Interviewer: The starting design is an 84-residue minibinder against an ABM domain-containing protein from Rhodospirillales.

The binder's sequence: MKFEDLPKLAQEAILNIKKYAIKYRKEGRAEELKTFLEIMIEDGGIDKDKEVLEIAKDVLKDAVKEGSEEDRKKFEEVFEKYGN

The target's sequence, possibly one domain of the protein: MVTEFADILVKPGMEQDFIAGAQKSKPLFLASKGCHGMSVQRLVEEPTRFVLLVQWESVAAHEAFRATEAFTQWRANVSACFEKPPQVWHGEVVI

Computed backbone of the complex, before any changes:
């Protein structure tokens, strides 16, 4: 099990459009093979910045998702809101 | 190298991008088409290999071939950013 983190900076004024697009996209993640959960958090200190948190069985499961139509749909739902390309990394629970 | 020589996952990703680019074209959303392509090219690492970039450009060109001049202009602007 790993957690995908995506740092998503949204264009000022497009925050609600991003939230709506992310909400519409949540089923696409949850239906994906090896996905165990998906959420998006808005930074309290920086309201135009969001973190996508996805629980994957493995990094390979996440990488396979990126080749699916579901991933392309997810990006189509939100990419107009992005100020810049997201930065993505993976973590695993140690405590 | 040709499109068919790419890994199967890369072929599928490029075809998915094409499908959605066609959707933006048919809906008259040229600025969103440009942004979508830019994000997908960088996110997929297509911009890191010039040979892959040229293959992707050739395949994705079909998405705008029956579009407006604005659609084609936005398409060209994307690929000028990343390559030749």
């Amino acid at each position: 099990m790993v957690t995908e983190f995506a740092d998503i900076l949204v264009k000022p004024g497009m925050e609600q459009d991003f939230i709506a697009g992310a909400q519409k996209s949540k089923p696409l993640f949850l239906a994906s093979k090896g996905c165990h959960g998906m959420s998006v958090q808005r930074l309290v200190e920086e309201p135009t910045r969001f973190v996508l948190l996805v629980q994957w069985e493995s990094v390979a499961a996440h990488e396979a998702f990126r080749a699916t139509e579901a991933f392309t749909q997810w990006r189509a739902n939100v990419s107009a809101c992005f100020e810049k390309p997201p930065q993505v990394w993976h973590g695993e629970v140690v405590i | 190298m040709k499109f068919e020589d790419l890994p199967k996952l890369a072929q599928e990703a490029i075809l998915n991008i094409k499908k959605y680019a066609i959707k933006y074209r048919k809906e008259g959303r040229a600025e969103e088409l440009k942004t979508f392509l830019e994000i997908m090219i960088e996110d997929g690492g297509i911009d890191k290999d010039k040979e892959v970039l040229e293959i992707a450009k050739d395949v994705l060109k079909d998405a705008v071939k029956e579009g407006s001049e604005e659609d084609r202009k936005k398409f060209e602007e994307v690929f000028e950013k990343y390559g030749n």

How does the binder sit?

Designer: The structures and all effects on binding are computed predictions, not measurements. The binder lays its first two helices against a mostly helical stretch of the target. On helix 1, Asn16 hydrogen-bonds to the backbone of target Ala67, and Lys19 forms a salt bridge with target Glu69. Tyr20 lies across target Glu69, Thr72, Gln73 and Ala76, hydrogen-bonding to Gln73, while Tyr24 bonds to the backbone of that same alanine.

On helix 2, Phe36 covers target Thr72 and Ala76, Ile39 meets target Ser79, Phe82 and Pro85, Met40 rests against target Phe71 and Arg75, and Glu42 leans on target Pro85. In the following loop, Asp43 forms salt bridges with target Arg66 and Arg75.

Interviewer: Each mutant of the binder is compared with its parent, the best design so far. What happens with Ile39 to Val and Asp62 to Glu?

Designer: Predicted binding is essentially unchanged, so the parent stays. Valine, one carbon smaller, keeps target Ser79 and Phe82 but lets go of Pro85, which suggests that contact is dispensable. Binder position 62, on helix 3, has no lasting contact with the target either way.

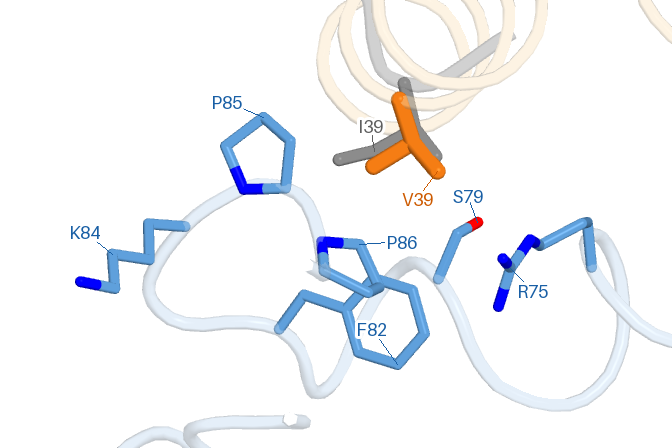
Ile39 to Val, with the old side chain gray, the new one orange, and target residues including Ser79, Phe82 and Pro85 blue. Each close-up shows one of several predicted models, with close polar atoms joined by dashes; the text goes by what most predictions agree on, which may be fewer bonds.

Interviewer: What about Ala13 to Phe, Asn16 to Trp, Tyr20 to Phe and Phe36 to Thr?

Designer: This mutant is less likely to bind, by the model, which cannot place it reliably. Tryptophan cannot reproduce the amide of Asn16, and threonine offers far less surface than the ring covering target Thr72 and Ala76. Either could matter, but neither is isolated.

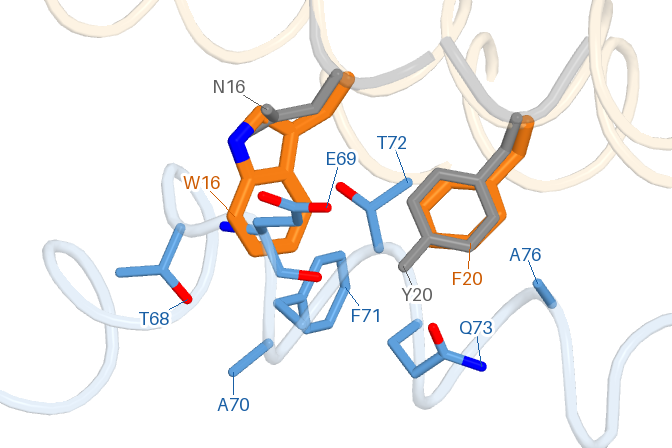
Tyr20 to Phe and Asn16 to Trp, laid onto the parent's pose near target Glu69, Thr72, Gln73 and Ala76.

Interviewer: And Glu42 to Met with Asp43 to His?

Designer: A predicted loss, with no dependable placement. Histidine lacks the negative charge that pairs with target Arg66 and Arg75, a plausible cause, though the change at 42 may contribute.

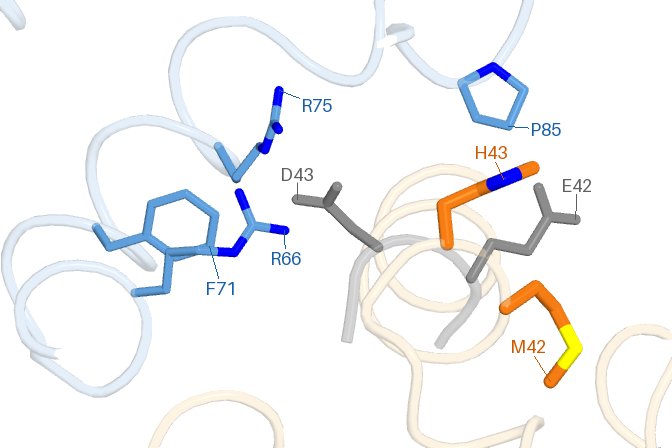
Asp43 to His and Glu42 to Met, overlaid on the parent's pose beside target Arg66, Phe71, Arg75 and Pro85.

Interviewer: How about Leu9 to Asn, Tyr20 to Phe, Glu32 to Asp and Ile39 to Val?

Designer: Predicted binding is improved, and this becomes the parent. Phe20 gives up the hydrogen bond to target Gln73 but covers the same residues, so the ring seems to matter more than the hydroxyl. Asn9 only grazes target Ala67, where leucine nestled against it, Asp32 stays at the fringe near target Ala80, and Val39 again releases target Pro85. These contacts do not explain the gain.

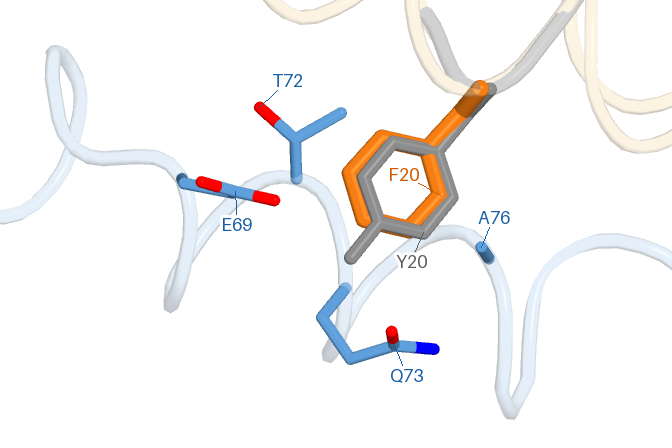
Tyr20 to Phe, with target Glu69, Thr72, Gln73 and Ala76.

Interviewer: From that parent, what of Asn9 to Phe, Lys19 to Arg, Phe20 to Leu and Asp43 to Gly?

Designer: They are expected to reduce affinity greatly, and the binder's position becomes uncertain. Arginine preserves the charge facing target Glu69, but leucine removes a flat ring and glycine removes the partner of both target arginines. Those two are my suspects.

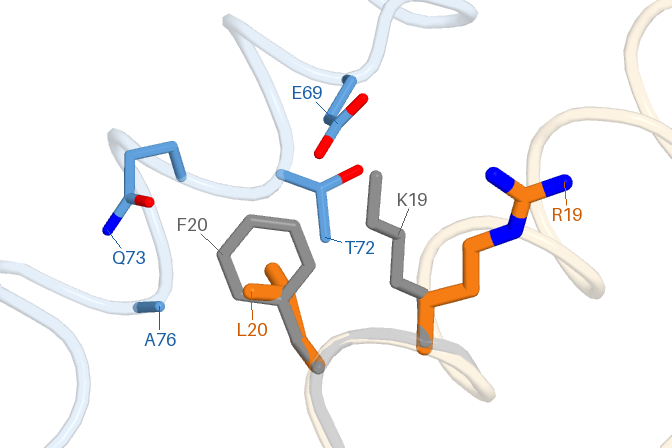
Phe20 to Leu and Lys19 to Arg, laid onto the parent's pose by target Glu69, Thr72, Gln73 and Ala76.

Interviewer: What do Glu12 to Gln and Ala13 to Ser do?

Designer: They give a predicted gain, and both are carried forward. These helix 1 positions brush target Ala67 before and after, and Ser13 now also skims target Arg66. Removing a charge and adding a small hydroxyl may suit this rim, but such faint contacts leave the reason open.

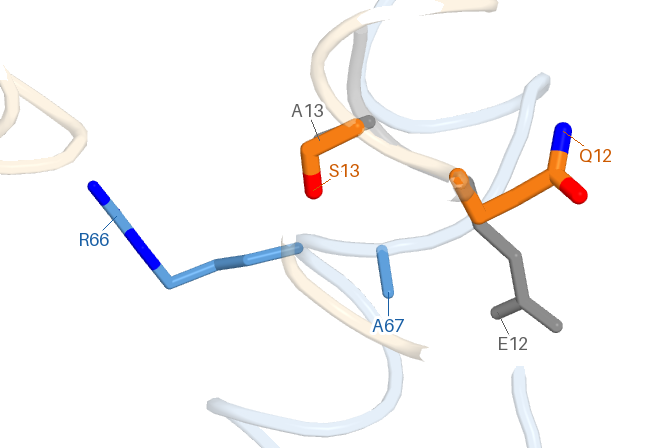
Ala13 to Ser and Glu12 to Gln, next to target Arg66 and Ala67.

Interviewer: And Lys19 to Glu, Phe36 to Gln, Met40 to Phe and Glu42 to Ala?

Designer: Predicted binding is sharply reduced, and no trustworthy arrangement emerges. In the parent's geometry, Glu19 would face a like charge on target Glu69. Helix 2 also loses its ring at 36 and trades a flexible methionine for a rigid ring at 40, so several causes are possible.

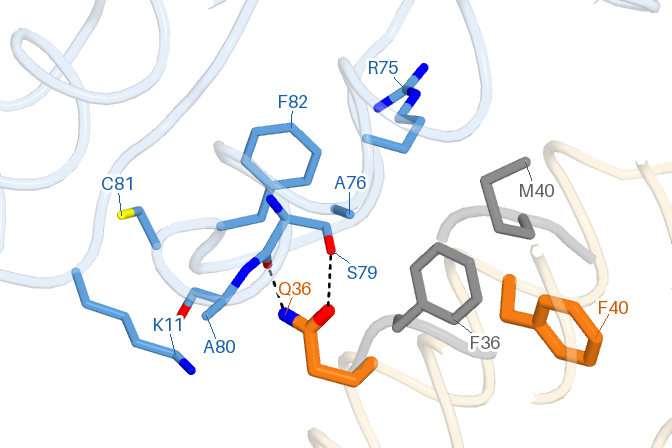
Phe36 to Gln and Met40 to Phe, with target residues including Arg75, Ala76, Ser79 and Phe82.

Interviewer: What about Ile17 to Leu with Val39 to Arg?

Designer: A large predicted loss, again without a reliable pose. Ile17 hardly reaches target Thr72, whereas Val39 sits against target Phe82. A long, positive side chain probably fits badly on that nonpolar surface, so near target Arg75, though the leucine is not tested alone.

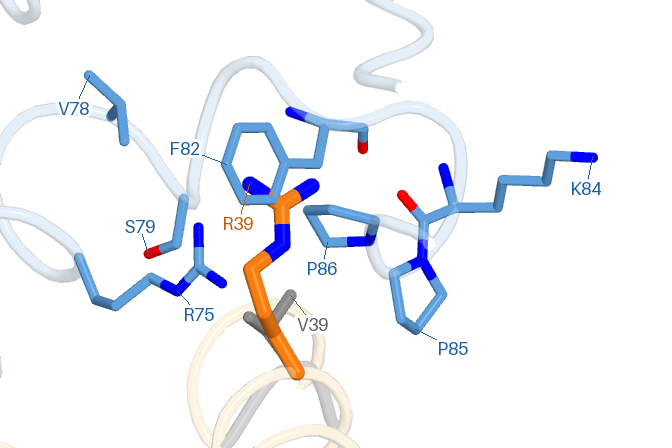
Val39 to Arg, overlaid on the parent's pose among target Arg75, Ser79, Phe82 and Pro85.

Interviewer: How do Tyr24 to Phe and Arg25 to Met fare?

Designer: The pair is expected to enhance affinity greatly, making this the new parent. Phe24 replaces a hydrogen bond to the backbone of target Ala76 with packing against that residue, and a plain ring plausibly suits alanine's methyl group. Elsewhere, Val39 gains contact with target Arg75, and Asp43 adds a backbone hydrogen bond with it. Met25 has no persistent target contact but could act through the binder's fold, so the credit belongs to the pair.

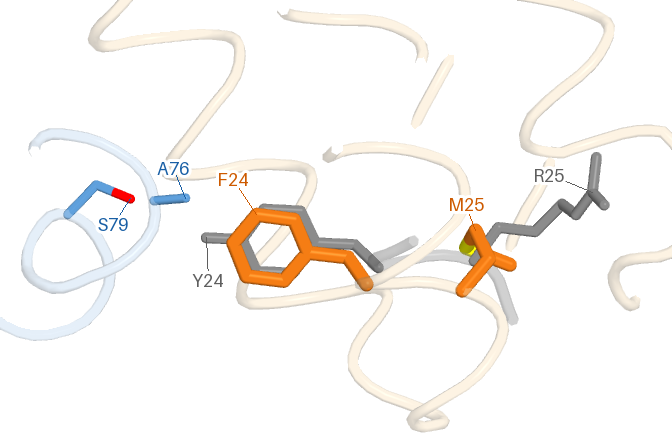
Tyr24 to Phe and Arg25 to Met, with target Ala76 and Ser79.

Interviewer: What follows from Ile17 to Thr, Phe24 to Val, Val39 to Thr and Glu42 to Lys?

Designer: By the model, this mutant is much less likely to bind, and its placement is unresolved. Valine may fall short of target Ala76, threonine brings a hydroxyl toward target Phe82, and lysine reverses a charge beside the binder's Asp43. Their effects cannot be separated.

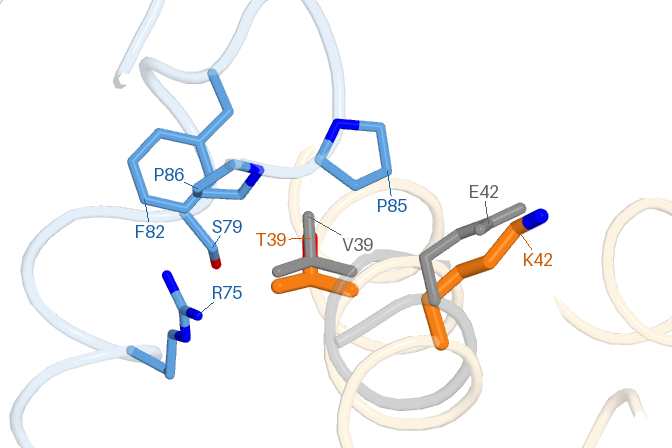
Val39 to Thr and Glu42 to Lys, with target Arg75, Ser79, Phe82 and Pro85.

Interviewer: And Phe24 to Trp with Glu42 to Ile?

Designer: Predicted binding is greatly reduced. The new side chains still meet target Ala76 and Pro85, respectively, but Phe20 loses target Glu69 and Asp43 loses its backbone hydrogen bond with target Arg75. The larger ring may nudge the binder out of position, though isoleucine could share the blame.

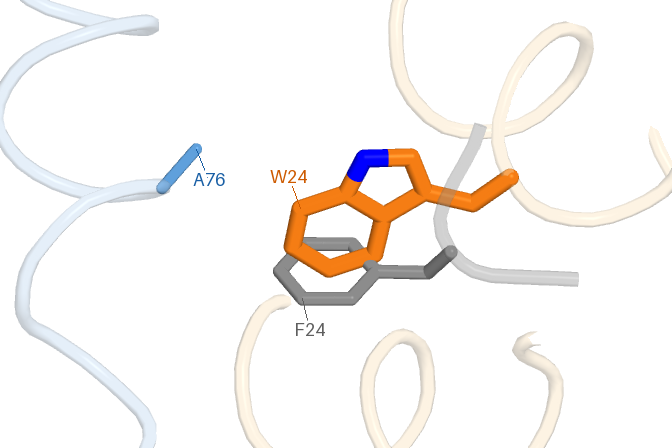
Phe24 to Trp, beside target Ala76.

Interviewer: What about Phe20 to Trp and Gly44 to Leu?

Designer: That is a large predicted loss. Trp20 keeps target Thr72, Gln73 and Ala76 but drops Glu69. Met40 picks up target Thr72, while the backbone bond between Asp43 and target Arg75 disappears again. Glycine allows backbone shapes that leucine resists, so the loop may be strained, or the bigger ring may fit poorly.

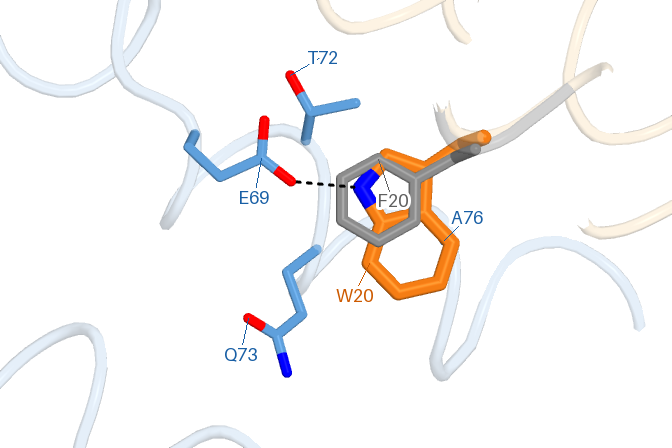
Phe20 to Trp, with target Glu69, Thr72, Gln73 and Ala76.

Interviewer: Suppose the mutations are Asn9 to Glu, Ser13 to Ala, Val39 to Met and Asp47 to Tyr?

Designer: They are expected to reduce affinity substantially. Met39 reaches target Lys84 and Pro85 but leaves Arg75, and binder Thr35 gains target Ala80. Meanwhile, positions 9 and 13 drift off the target, Asn16 loses its bond to target Ala67, and Asp43 loses its backbone bond with target Arg75. Loop position 47 stays out of steady contact. Perhaps the binder tilts, gaining one edge at the other's expense.

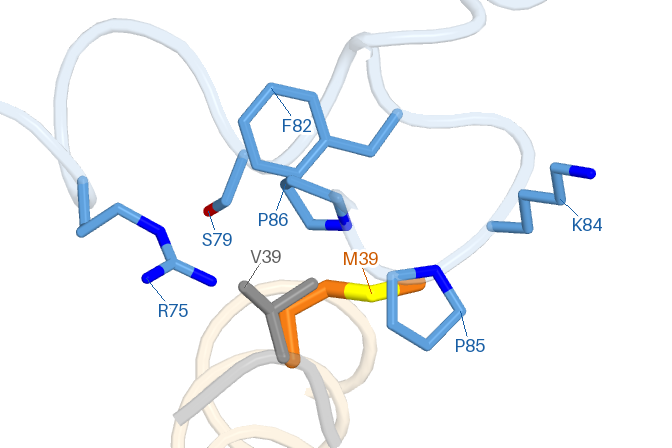
Val39 to Met, among target Arg75, Ser79, Phe82, Lys84 and Pro85.

Interviewer: And Ile17 to Leu, Val39 to Ser, Glu42 to Met and Asp43 to Gln?

Designer: The model rates this mutant far less likely to bind. Leu17 and Met42 make much the same contacts as their predecessors. Ser39 and Gln43 both hydrogen-bond to target Arg75, and Gln43 reaches target Val88, but the salt bridges to both arginines are gone. Neutral hydrogen bonds appear to be a poor substitute for charge pairing here.

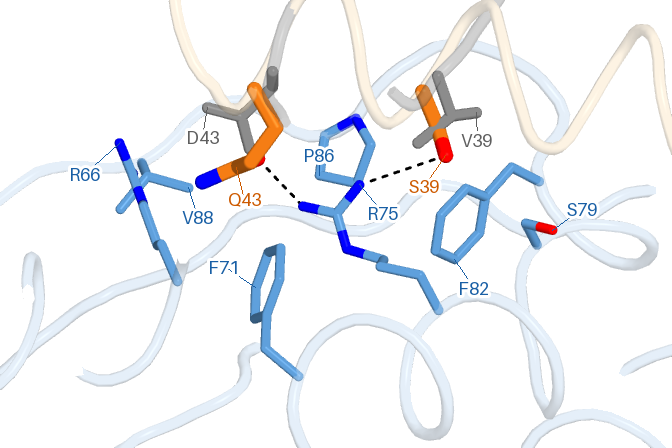
Asp43 to Gln and Val39 to Ser, with target residues including Arg66, Arg75, Phe82 and Val88.

Interviewer: What of Asn16 to Asp, Asp32 to Glu, Met40 to Ile and Glu42 to Tyr?

Designer: A large predicted loss, with no convincing pose. In the parent, Asn16 bonds to the backbone of target Ala67 and Thr68. Aspartate's side chain cannot donate hydrogen bonds and would put a negative charge near target Glu69. That may explain it, although branched isoleucine could also fit poorly against target Phe71.

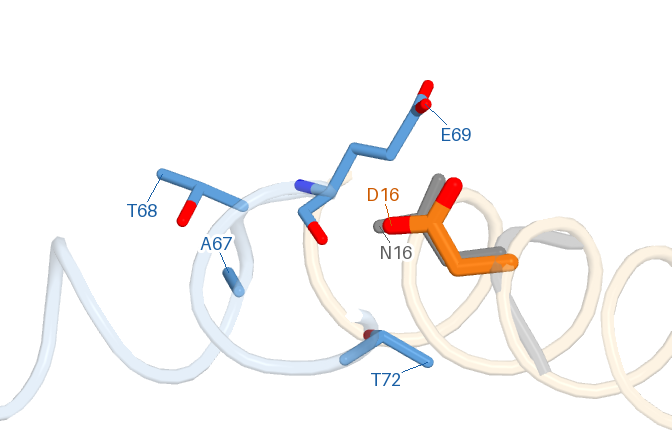
Asn16 to Asp, laid onto the parent's pose by target Ala67, Thr68, Glu69 and Thr72.

Interviewer: How about Ile17 to Asn with Phe20 to Gln?

Designer: Predicted binding is strongly reduced. Gln20 keeps target Thr72 and Ala76 but loses Glu69 and Gln73, and Asn17 makes only glancing contact. The binder's Lys19, Asp32 and Phe36 also lose some packing, while its Thr35 gains some. Two polar replacements for hydrophobic residues seem to change how both helices settle.

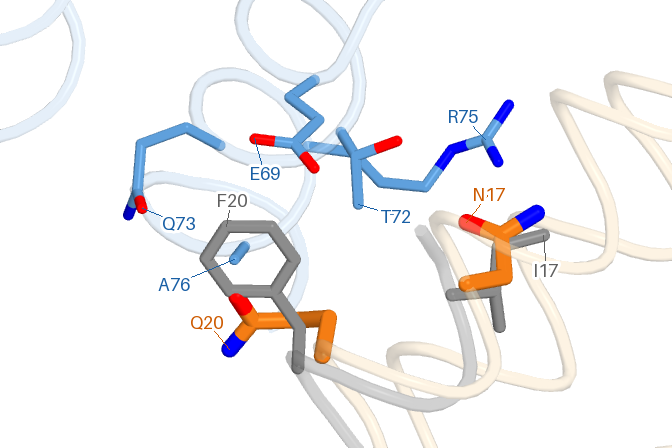
Phe20 to Gln and Ile17 to Asn, with target Glu69, Thr72, Gln73, Arg75 and Ala76.

Interviewer: And Ile17 to Thr with Asp43 to Trp?

Designer: These are expected to reduce affinity greatly, and the binder adopts a different pose. Thr17 has no stable target contact, and Trp43 lies against target Trp74, Arg75, Phe82 and Pro86. That packing apparently does not make up for the lost salt bridges, though the change at 17 may also cost something.

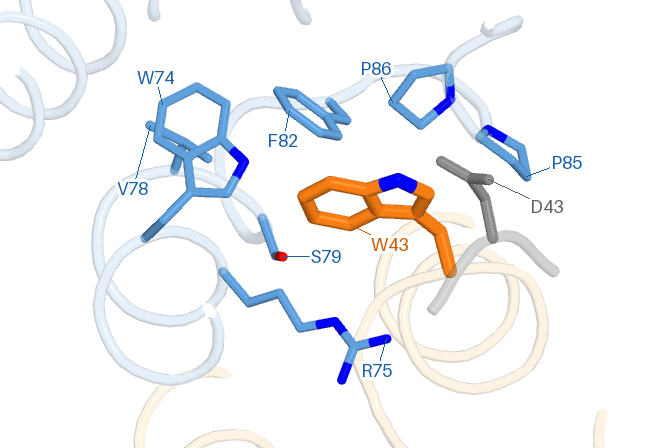
Asp43 to Trp, with target residues including Trp74, Arg75, Phe82 and Pro86.

Interviewer: Which design comes out best overall?

Designer: The one carrying Leu9 to Asn, Glu12 to Gln, Ala13 to Ser, Tyr20 to Phe, Tyr24 to Phe, Arg25 to Met, Glu32 to Asp and Ile39 to Val. It shows a large predicted gain over the start, and its interface is modelled with confidence.

Its sequence: MKFEDLPKNAQQSILNIKKFAIKFMKEGRAEDLKTFLEVMIEDGGIDKDKEVLEIAKDVLKDAVKEGSEEDRKKFEEVFEKYGN

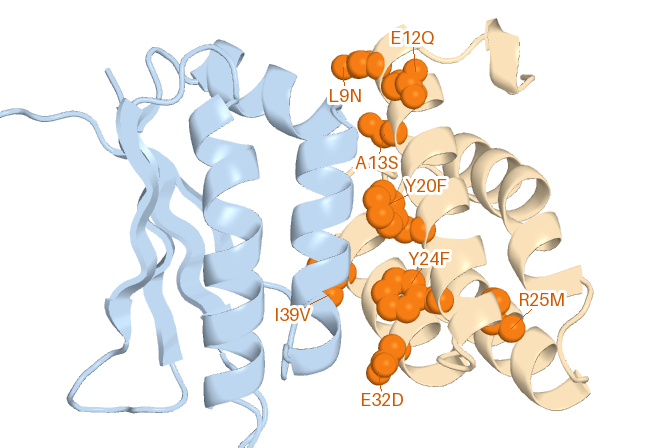
The whole final complex, with the target pale blue, the binder pale orange, and side chains that differ from the start as orange spheres.

Interviewer: So what does this target want from a binder?

Designer: The predictions favor a hydrophobic center with polar anchors at its edges. In the center, phenylalanines at binder positions 20, 24 and 36 cover the target helix around Thr72 and Ala76, a compact valine or isoleucine at 39 meets target Phe82, and Met40 lies against target Phe71 and Arg75. At the edges, they favor Asp43 to pair with target Arg66 and Arg75, Asn16 to donate hydrogen bonds to the target backbone, and Lys19 opposite target Glu69.

They disfavor removing the charge at 43, placing tryptophan or a nonaromatic residue at 20 or 24, and making 39 long or polar. Every mutant combines mutations, so these preferences are inferred from patterns, and are firmest where different replacements at one position point the same way.